The target is PuuR, a helix-turn-helix transcriptional regulator from Planctomycetaceae; the sequence used here may be a single domain of the protein.

Target sequence: MTTIEEKFGKIVRQLREQQGHSQEGFASLAGVHRTYMSSIERGKVQVSIHVAQKLADALGMPLSKVFAQLEKLP

The site includes target Gln19 and the loop from Gly20 to Ser22, a helical stretch from Glu24 to Ala30 followed by Gly31, and helical Asp57 to Leu59 leading into the loop from Gly60 to Pro62.

The binder is a 126-residue nanobody, numbered sequentially rather than by an antibody scheme.

Starting design: QVQLVESGGGLVQAGGSLRLSCAVSGRISDRYAIGWFRQAPGKEREFVAGILWSSGNSYVADSAKGRFTISRDNAKNSVYLQMDSLKPEDTALYYCAALERGGGARITSASVYDYWGQGTQVTVSS

This is the structural model for those sequences.
Amino acid sequence: MTTIEEKFGKIVRQLREQQGHSQEGFASLAGVHRTYMSSIERGKVQVSIHVAQKLADALGMPLSKVFAQLEKLP
Amino acid sequence: QVQLVESGGGLVQAGGSLRLSCAVSGRISDRYAIGWFRQAPGKEREFVAGILWSSGNSYVADSAKGRFTISRDNAKNSVYLQMDSLKPEDTALYYCAALERGGGARITSASVYDYWGQGTQVTVSS
């Protein structure tokens, strides 16, 4: 039912919101376009390892920790 | 180990520009973010802009968006805050600060920053 893209987008959104960043400001930190950031968070795109790393860098977290959080989702 | 020294503050008329510099030295790595904060008398420190040391990607607070730009000079280990279209409400003591990022620390929160400069005064006259 829930795709890996949807889980990843949800975790990135939750972590971004916990950090107090707007979607636009976070996209700037990650070096991605705002509309692409929106698609990522909604689980509408398949994210490359390269883009996942840029998002983790913007979150200030190792990518492994981002995926650990994702794996805790139901 | 991280030392920060601000410079470039001064008195400027409303509508004018200033460029603040933050010289960064010591043990800095790709895991750091550098932030500019400001504090007017009787107010809390307010996030202005931040930049990731690794990528040079940045985030600017809404109050400064479109007027302020943060950038980094890799060769000089320096971070700059270009302030254009200055207003009297921008009057404050401006600090640069360093945050070693881990565990998802928020770059807009002054309380998470580990190292602070002494500050440089910016005064904008009407």

Nothing here is measured: the structures are predictions, and every binding outcome is inferred from them. Each trial makes substitutions in the binder and is compared with the parent sequence, meaning the best design so far.

What does p.Arg101Leu + p.Gly104Lys do to CDR3? Arg101 hydrogen-bonds to the backbone of target Asp57, Ala58 and Leu59 and rests against Gly60, while the Gly104 backbone bonds to target Gln19. The predicted effect is negative, and the variant cannot be placed reliably on the target. Leucine cannot supply arginine's side-chain hydrogen bonds, and lysine may crowd the loop, but either substitution could be responsible.

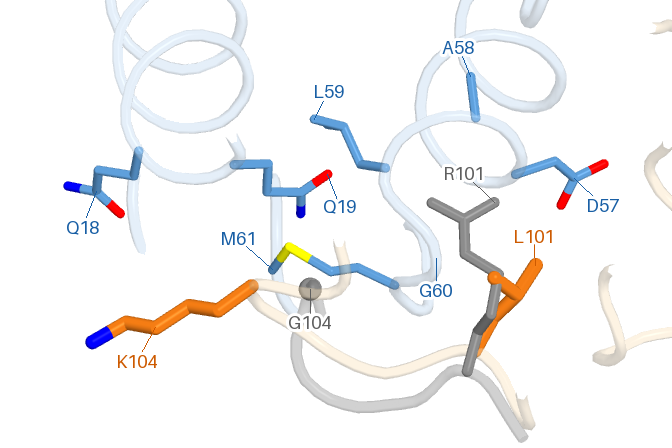
The site of p.Arg101Leu + p.Gly104Lys, with old side chains in gray, new ones in orange and target residues, including Gln19 and Asp57 to Met61, in blue. In every panel, a dashed line is a polar contact in that particular model; the text counts only contacts that most of the models share.

How does p.Tyr59Ser + p.Arg101Met fare? Tyr59, in CDR2, lies against target His21, Gly25 and Leu29, and Arg101 bonds to the target backbone at Asp57 to Leu59. The calculation disfavors the pair and finds no dependable binding arrangement. Serine gives up the ring's broad surface and methionine lacks arginine's donors, so both are plausible causes.

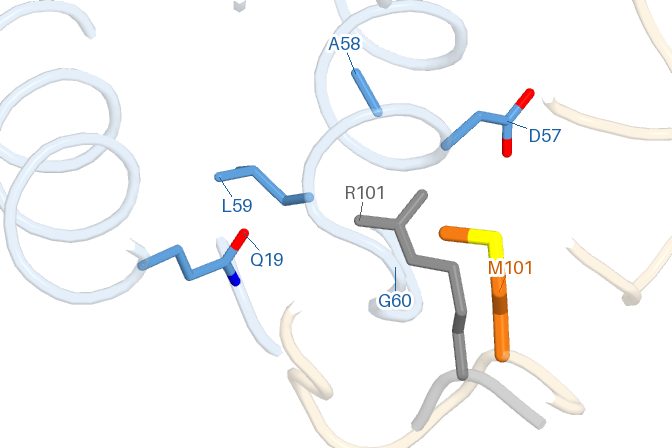
The p.Arg101Met substitution beside target Gln19 and Asp57 to Gly60.

What follows from p.Gly103Asn + p.Ser109Ala in CDR3? Gly103 only grazes target Gly60 and Met61, and Ser109 has no lasting contact. Predicted binding is essentially unchanged, and the parent sequence stays. Asn103 still brushes target Gly60 and Ala109 makes no steady contact, which suggests that neither adds or removes much.

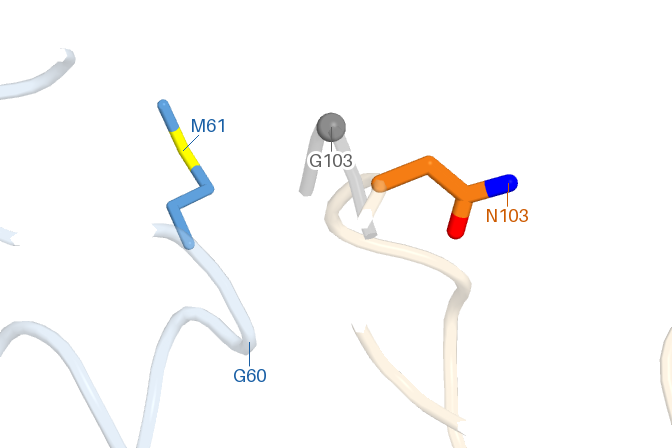
The p.Gly103Asn substitution near target Gly60 and Met61.

What is the effect of p.Asn57Phe + p.Thr108Leu? Asn57, in CDR2, touches target Leu29 and hydrogen-bonds to its backbone; Thr108, in CDR3, skims target Gln19 and His21. The result is a predicted loss, with the position of the binder left uncertain. Phenylalanine cannot make asparagine's side-chain hydrogen bond, a possible explanation, though the leucine may also contribute.

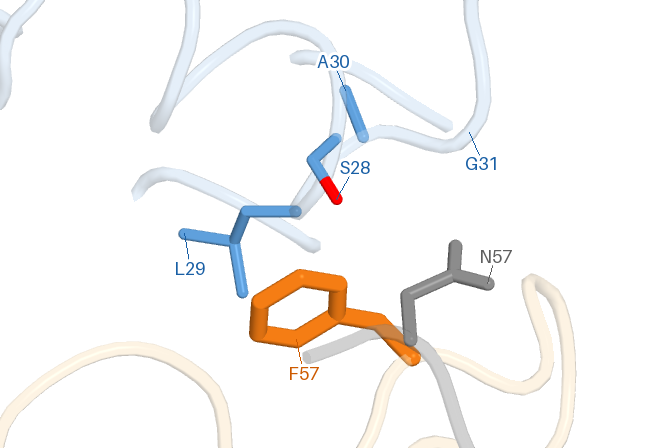
The p.Asn57Phe substitution beside target Ser28 to Gly31.

What happens with p.Ser58Gly? This CDR2 serine uses its backbone to hydrogen-bond to target Ser28. The predicted effect is neutral, so the substitution is not kept. Glycine makes the same bond, presumably because it needs no side chain to do so.

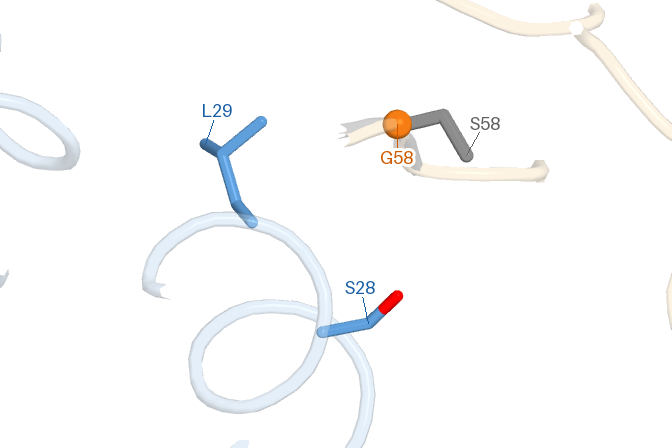
The p.Ser58Gly substitution next to target Ser28 and Leu29.

How does the design respond to p.Tyr59Asn + p.Arg106Asp? Tyr59 covers target His21, Gly25 and Leu29, while Arg106, in CDR3, leans on target Gln19 and bonds to the backbone of Gln18 and Gln19. The variant is expected to be a weaker binder, and no trustworthy complex emerges. Losing the ring may matter, as may putting a negative charge near backbone carbonyls; this trial cannot separate the two.

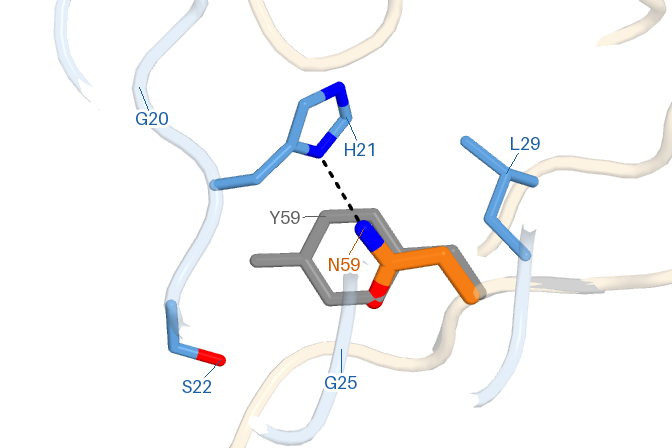
The p.Tyr59Asn substitution with target Gly20 to Ser22, Gly25 and Leu29.

What about p.Arg106Ser alone? It replaces the same arginine that reaches the backbone of target Gln18 and Gln19. This is a predicted gain, and the variant becomes the parent sequence. Ser106 keeps the contact with target Gln19 and the bond to its backbone, but lets go of Gln18. A short, neutral side chain may do the job with less flexibility to surrender on binding, although the contacts alone do not explain the gain.

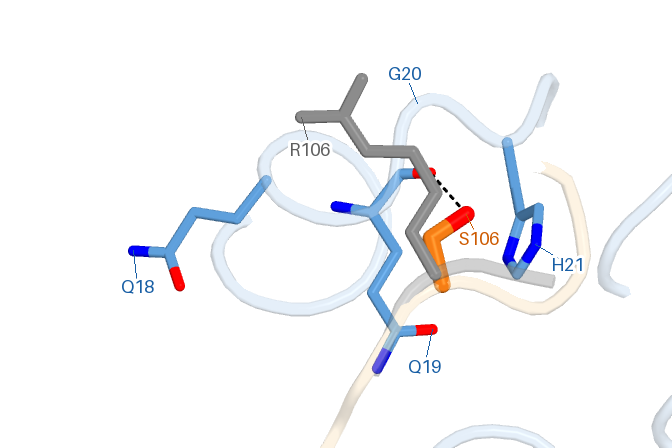
The p.Arg106Ser substitution beside target Gln18 to His21.

What does p.Tyr59His change? In the new parent sequence, Tyr59 sits against target His21 and Gly25 and hydrogen-bonds to the Ser22 backbone. The substitution is disfavored by the calculation. His59 retains only the contact with target Gly25, probably because its smaller ring cannot span the same distance.

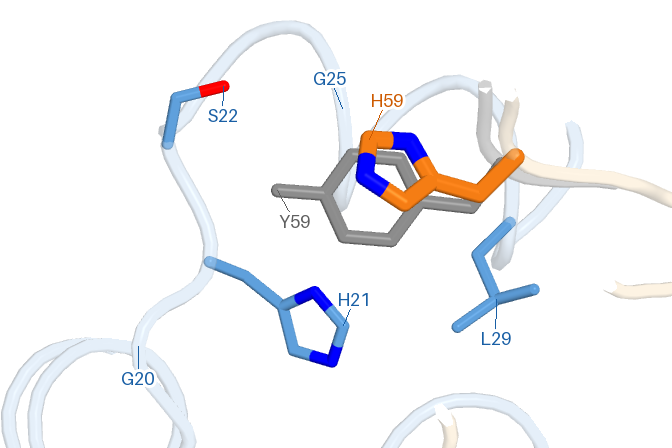
The p.Tyr59His substitution with target His21, Ser22, Gly25 and Leu29.

What comes of p.Gly102Leu + p.Gly104Phe? Both CDR3 glycines form backbone-to-backbone hydrogen bonds with target Gly60, and Gly104 also bonds to target Gln19. The predicted effect is strongly negative, and the binder has no credible placement. Bulky side chains probably obstruct the close approach of the two backbones or change the loop's shape, though the blame cannot be divided between them.

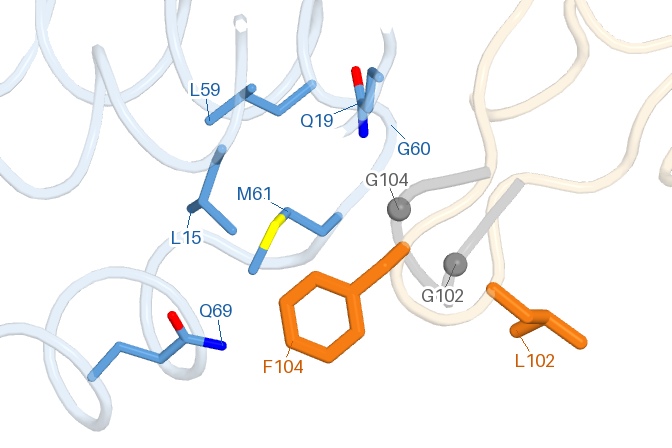
The p.Gly102Leu + p.Gly104Phe substitutions near target Leu15, Gln19, Leu59 to Met61 and Gln69.

And how does p.Gly104Ser fare by itself? The glycine links target Gln19 and Gly60 through its backbone. The calculation gives a predicted loss. Ser104 makes only glancing contact with target Gln19, its hydrogen bonds are gone, and binder Gly102 also loses its bond to target Gly60. Even a small side chain seems to disturb this loop, which fits the lysine and phenylalanine trials as well.

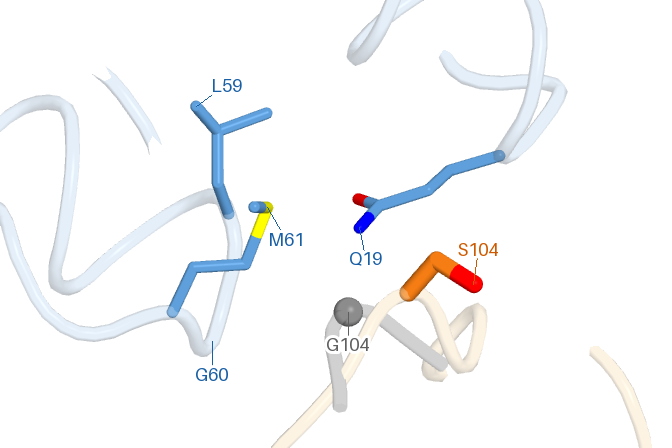
The p.Gly104Ser substitution with target Gln19 and Leu59 to Met61.

What does p.Ala33Leu + p.Thr108Ile bring? Ala33, in CDR1, has no steady contact, and Thr108 lightly touches target Gln19 and His21. The pair is favored by the calculation, and both substitutions are carried forward. Leu33 just reaches target Leu29, and Ile108 grazes target Gly20 and His21. Meanwhile, binder Ile107 leaves target Leu29 to settle against His21 and bond to it through its own backbone. The larger hydrophobic side chains may reseat CDR3, but neither can be credited alone.

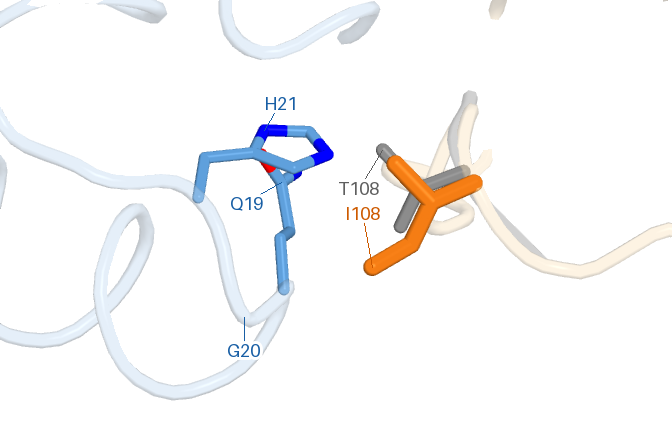
The p.Thr108Ile substitution beside target Gln19, Gly20 and His21.

What happens when p.Leu52Ile is introduced? Leu52, in CDR2, makes a hydrophobic contact with target Leu29. Here the predicted effect is negative. Ile52 still meets target Leu29, but binder Arg101 trades its bond to the backbone of target Leu59 for one to Asp57, and binder Ile107 loses its bond to target His21. Branching closer to the backbone may nudge the binder enough to alter these other contacts.

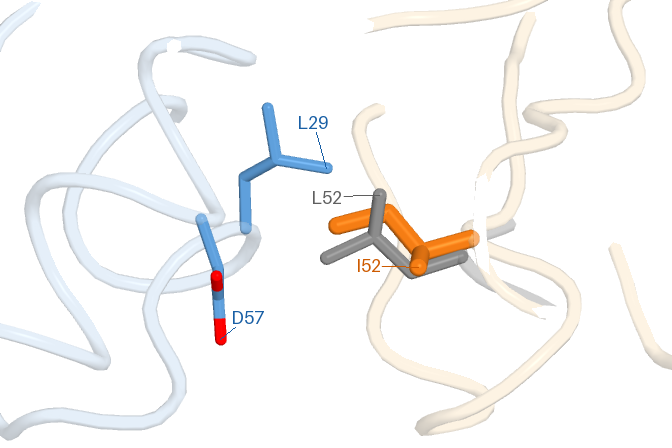
The p.Leu52Ile substitution with target Leu29 and Asp57.

How does p.Tyr59Trp compare? Tyr59 now contacts target His21, Gly25 and Leu29 and bonds to the Ser22 backbone. This variant is expected to be a much weaker binder, and its arrangement on the target is unresolved. Tryptophan is wider and lacks the hydroxyl, so the position likely needs tyrosine's particular shape and donor, rather than just any aromatic ring.

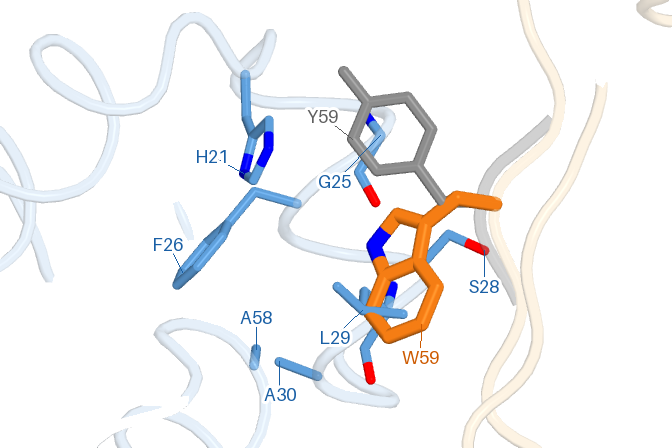
The p.Tyr59Trp variant laid onto the earlier design's pose, near target His21, Gly25, Phe26 and Leu29.

What does p.Tyr59Gln do at the same spot? Again the starting point is a ring against target His21, Gly25 and Leu29, with a bond to Ser22. A large predicted loss follows. Gln59 hydrogen-bonds to target His21 and touches Gly25 and Leu29, but the Ser22 bond disappears, as does the bond from binder Ile107 to target His21. A flexible amide apparently cannot replace a rigid ring tipped with a hydroxyl.

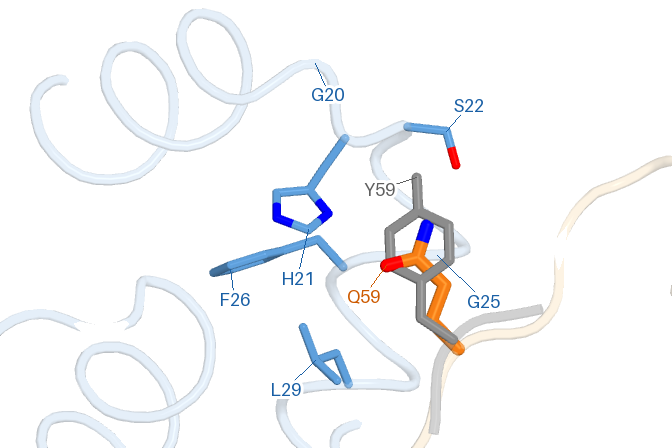
The p.Tyr59Gln substitution with target Gly20 to Ser22, Gly25, Phe26 and Leu29.

What is the result of p.Gly103Thr? In the current parent sequence, the Gly103 backbone hydrogen-bonds to that of target Gly60. The predicted effect is positive, and the substitution joins the parent sequence. Thr103 keeps the same bond, so the contacts do not explain the gain. Its branched side chain may steady the loop in a way that asparagine, tried in an earlier background, does not.

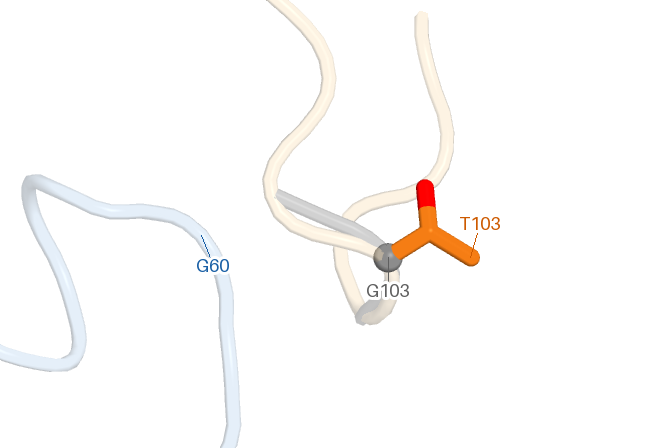
The p.Gly103Thr substitution next to target Gly60.

How does p.Ile107Tyr affect the interface? Ile107, in CDR3, nestles against target His21 and bonds to it through its backbone. The calculation strongly disfavors the change. Tyr107 touches target His21 and Leu29 but loses the hydrogen bond, and binder Tyr59 loses both its bond to target Ser22 and its contact with Phe26. The new ring probably competes with Tyr59 for the same patch.

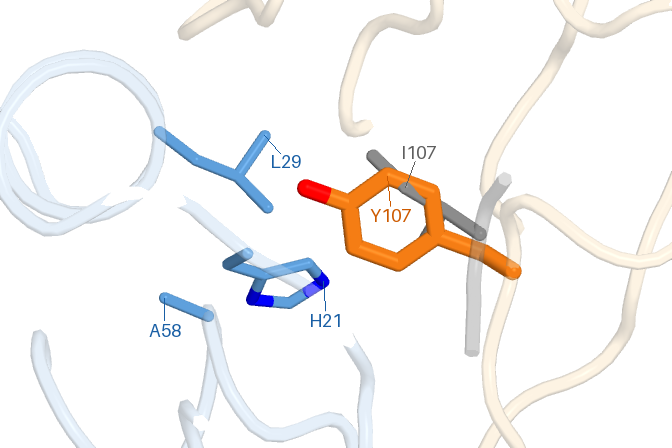
The p.Ile107Tyr substitution with target His21, Leu29 and Ala58.

The best design overall carries p.Ala33Leu + p.Gly103Thr + p.Arg106Ser + p.Thr108Ile. It is expected to be a much stronger binder than the starting design, and its interface is predicted with confidence.

Final design: QVQLVESGGGLVQAGGSLRLSCAVSGRISDRYLIGWFRQAPGKEREFVAGILWSSGNSYVADSAKGRFTISRDNAKNSVYLQMDSLKPEDTALYYCAALERGTGASIISASVYDYWGQGTQVTVSS

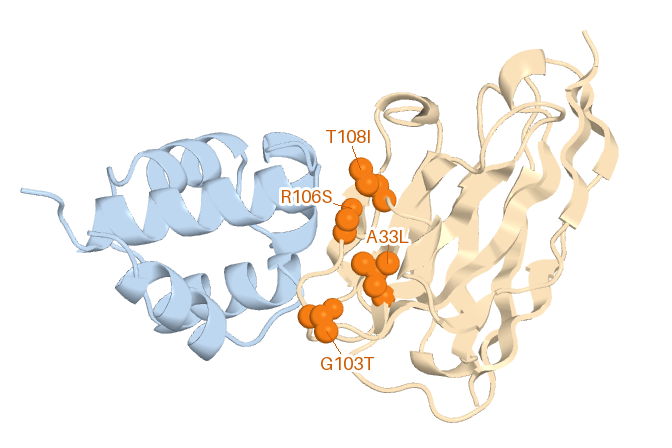
The whole final complex, with the target in pale blue, the binder in pale orange and side chains that differ from the start as orange spheres.

The predictions favor a binder that covers the target's His21, Gly25, Phe26 and Leu29 while hydrogen-bonding to exposed backbone nearby. In CDR2, that means tyrosine at 59, ahead of smaller, larger or more flexible replacements, and leucine rather than isoleucine at 52. Binder Asn57 and the backbone at 58 bond to target Leu29 and Ser28, and framework Lys65, never varied, forms a salt bridge with target Glu24.

In CDR3, the predictions favor Gly102, Thr103 and Gly104 laying their backbone against target Gly60, a small neutral serine at 106 for target Gln19, and isoleucine at 107 for target His21. Arg101, which bonds to the backbone of target Ala58 and Leu59, looks worth keeping, though, like Asn57 and Gly102, it is only tested in pairs. Leu33 and Ile108 are favored together. The changes to avoid, by these calculations, are a side chain at 104, a large ring at 107 and the loss of Tyr59.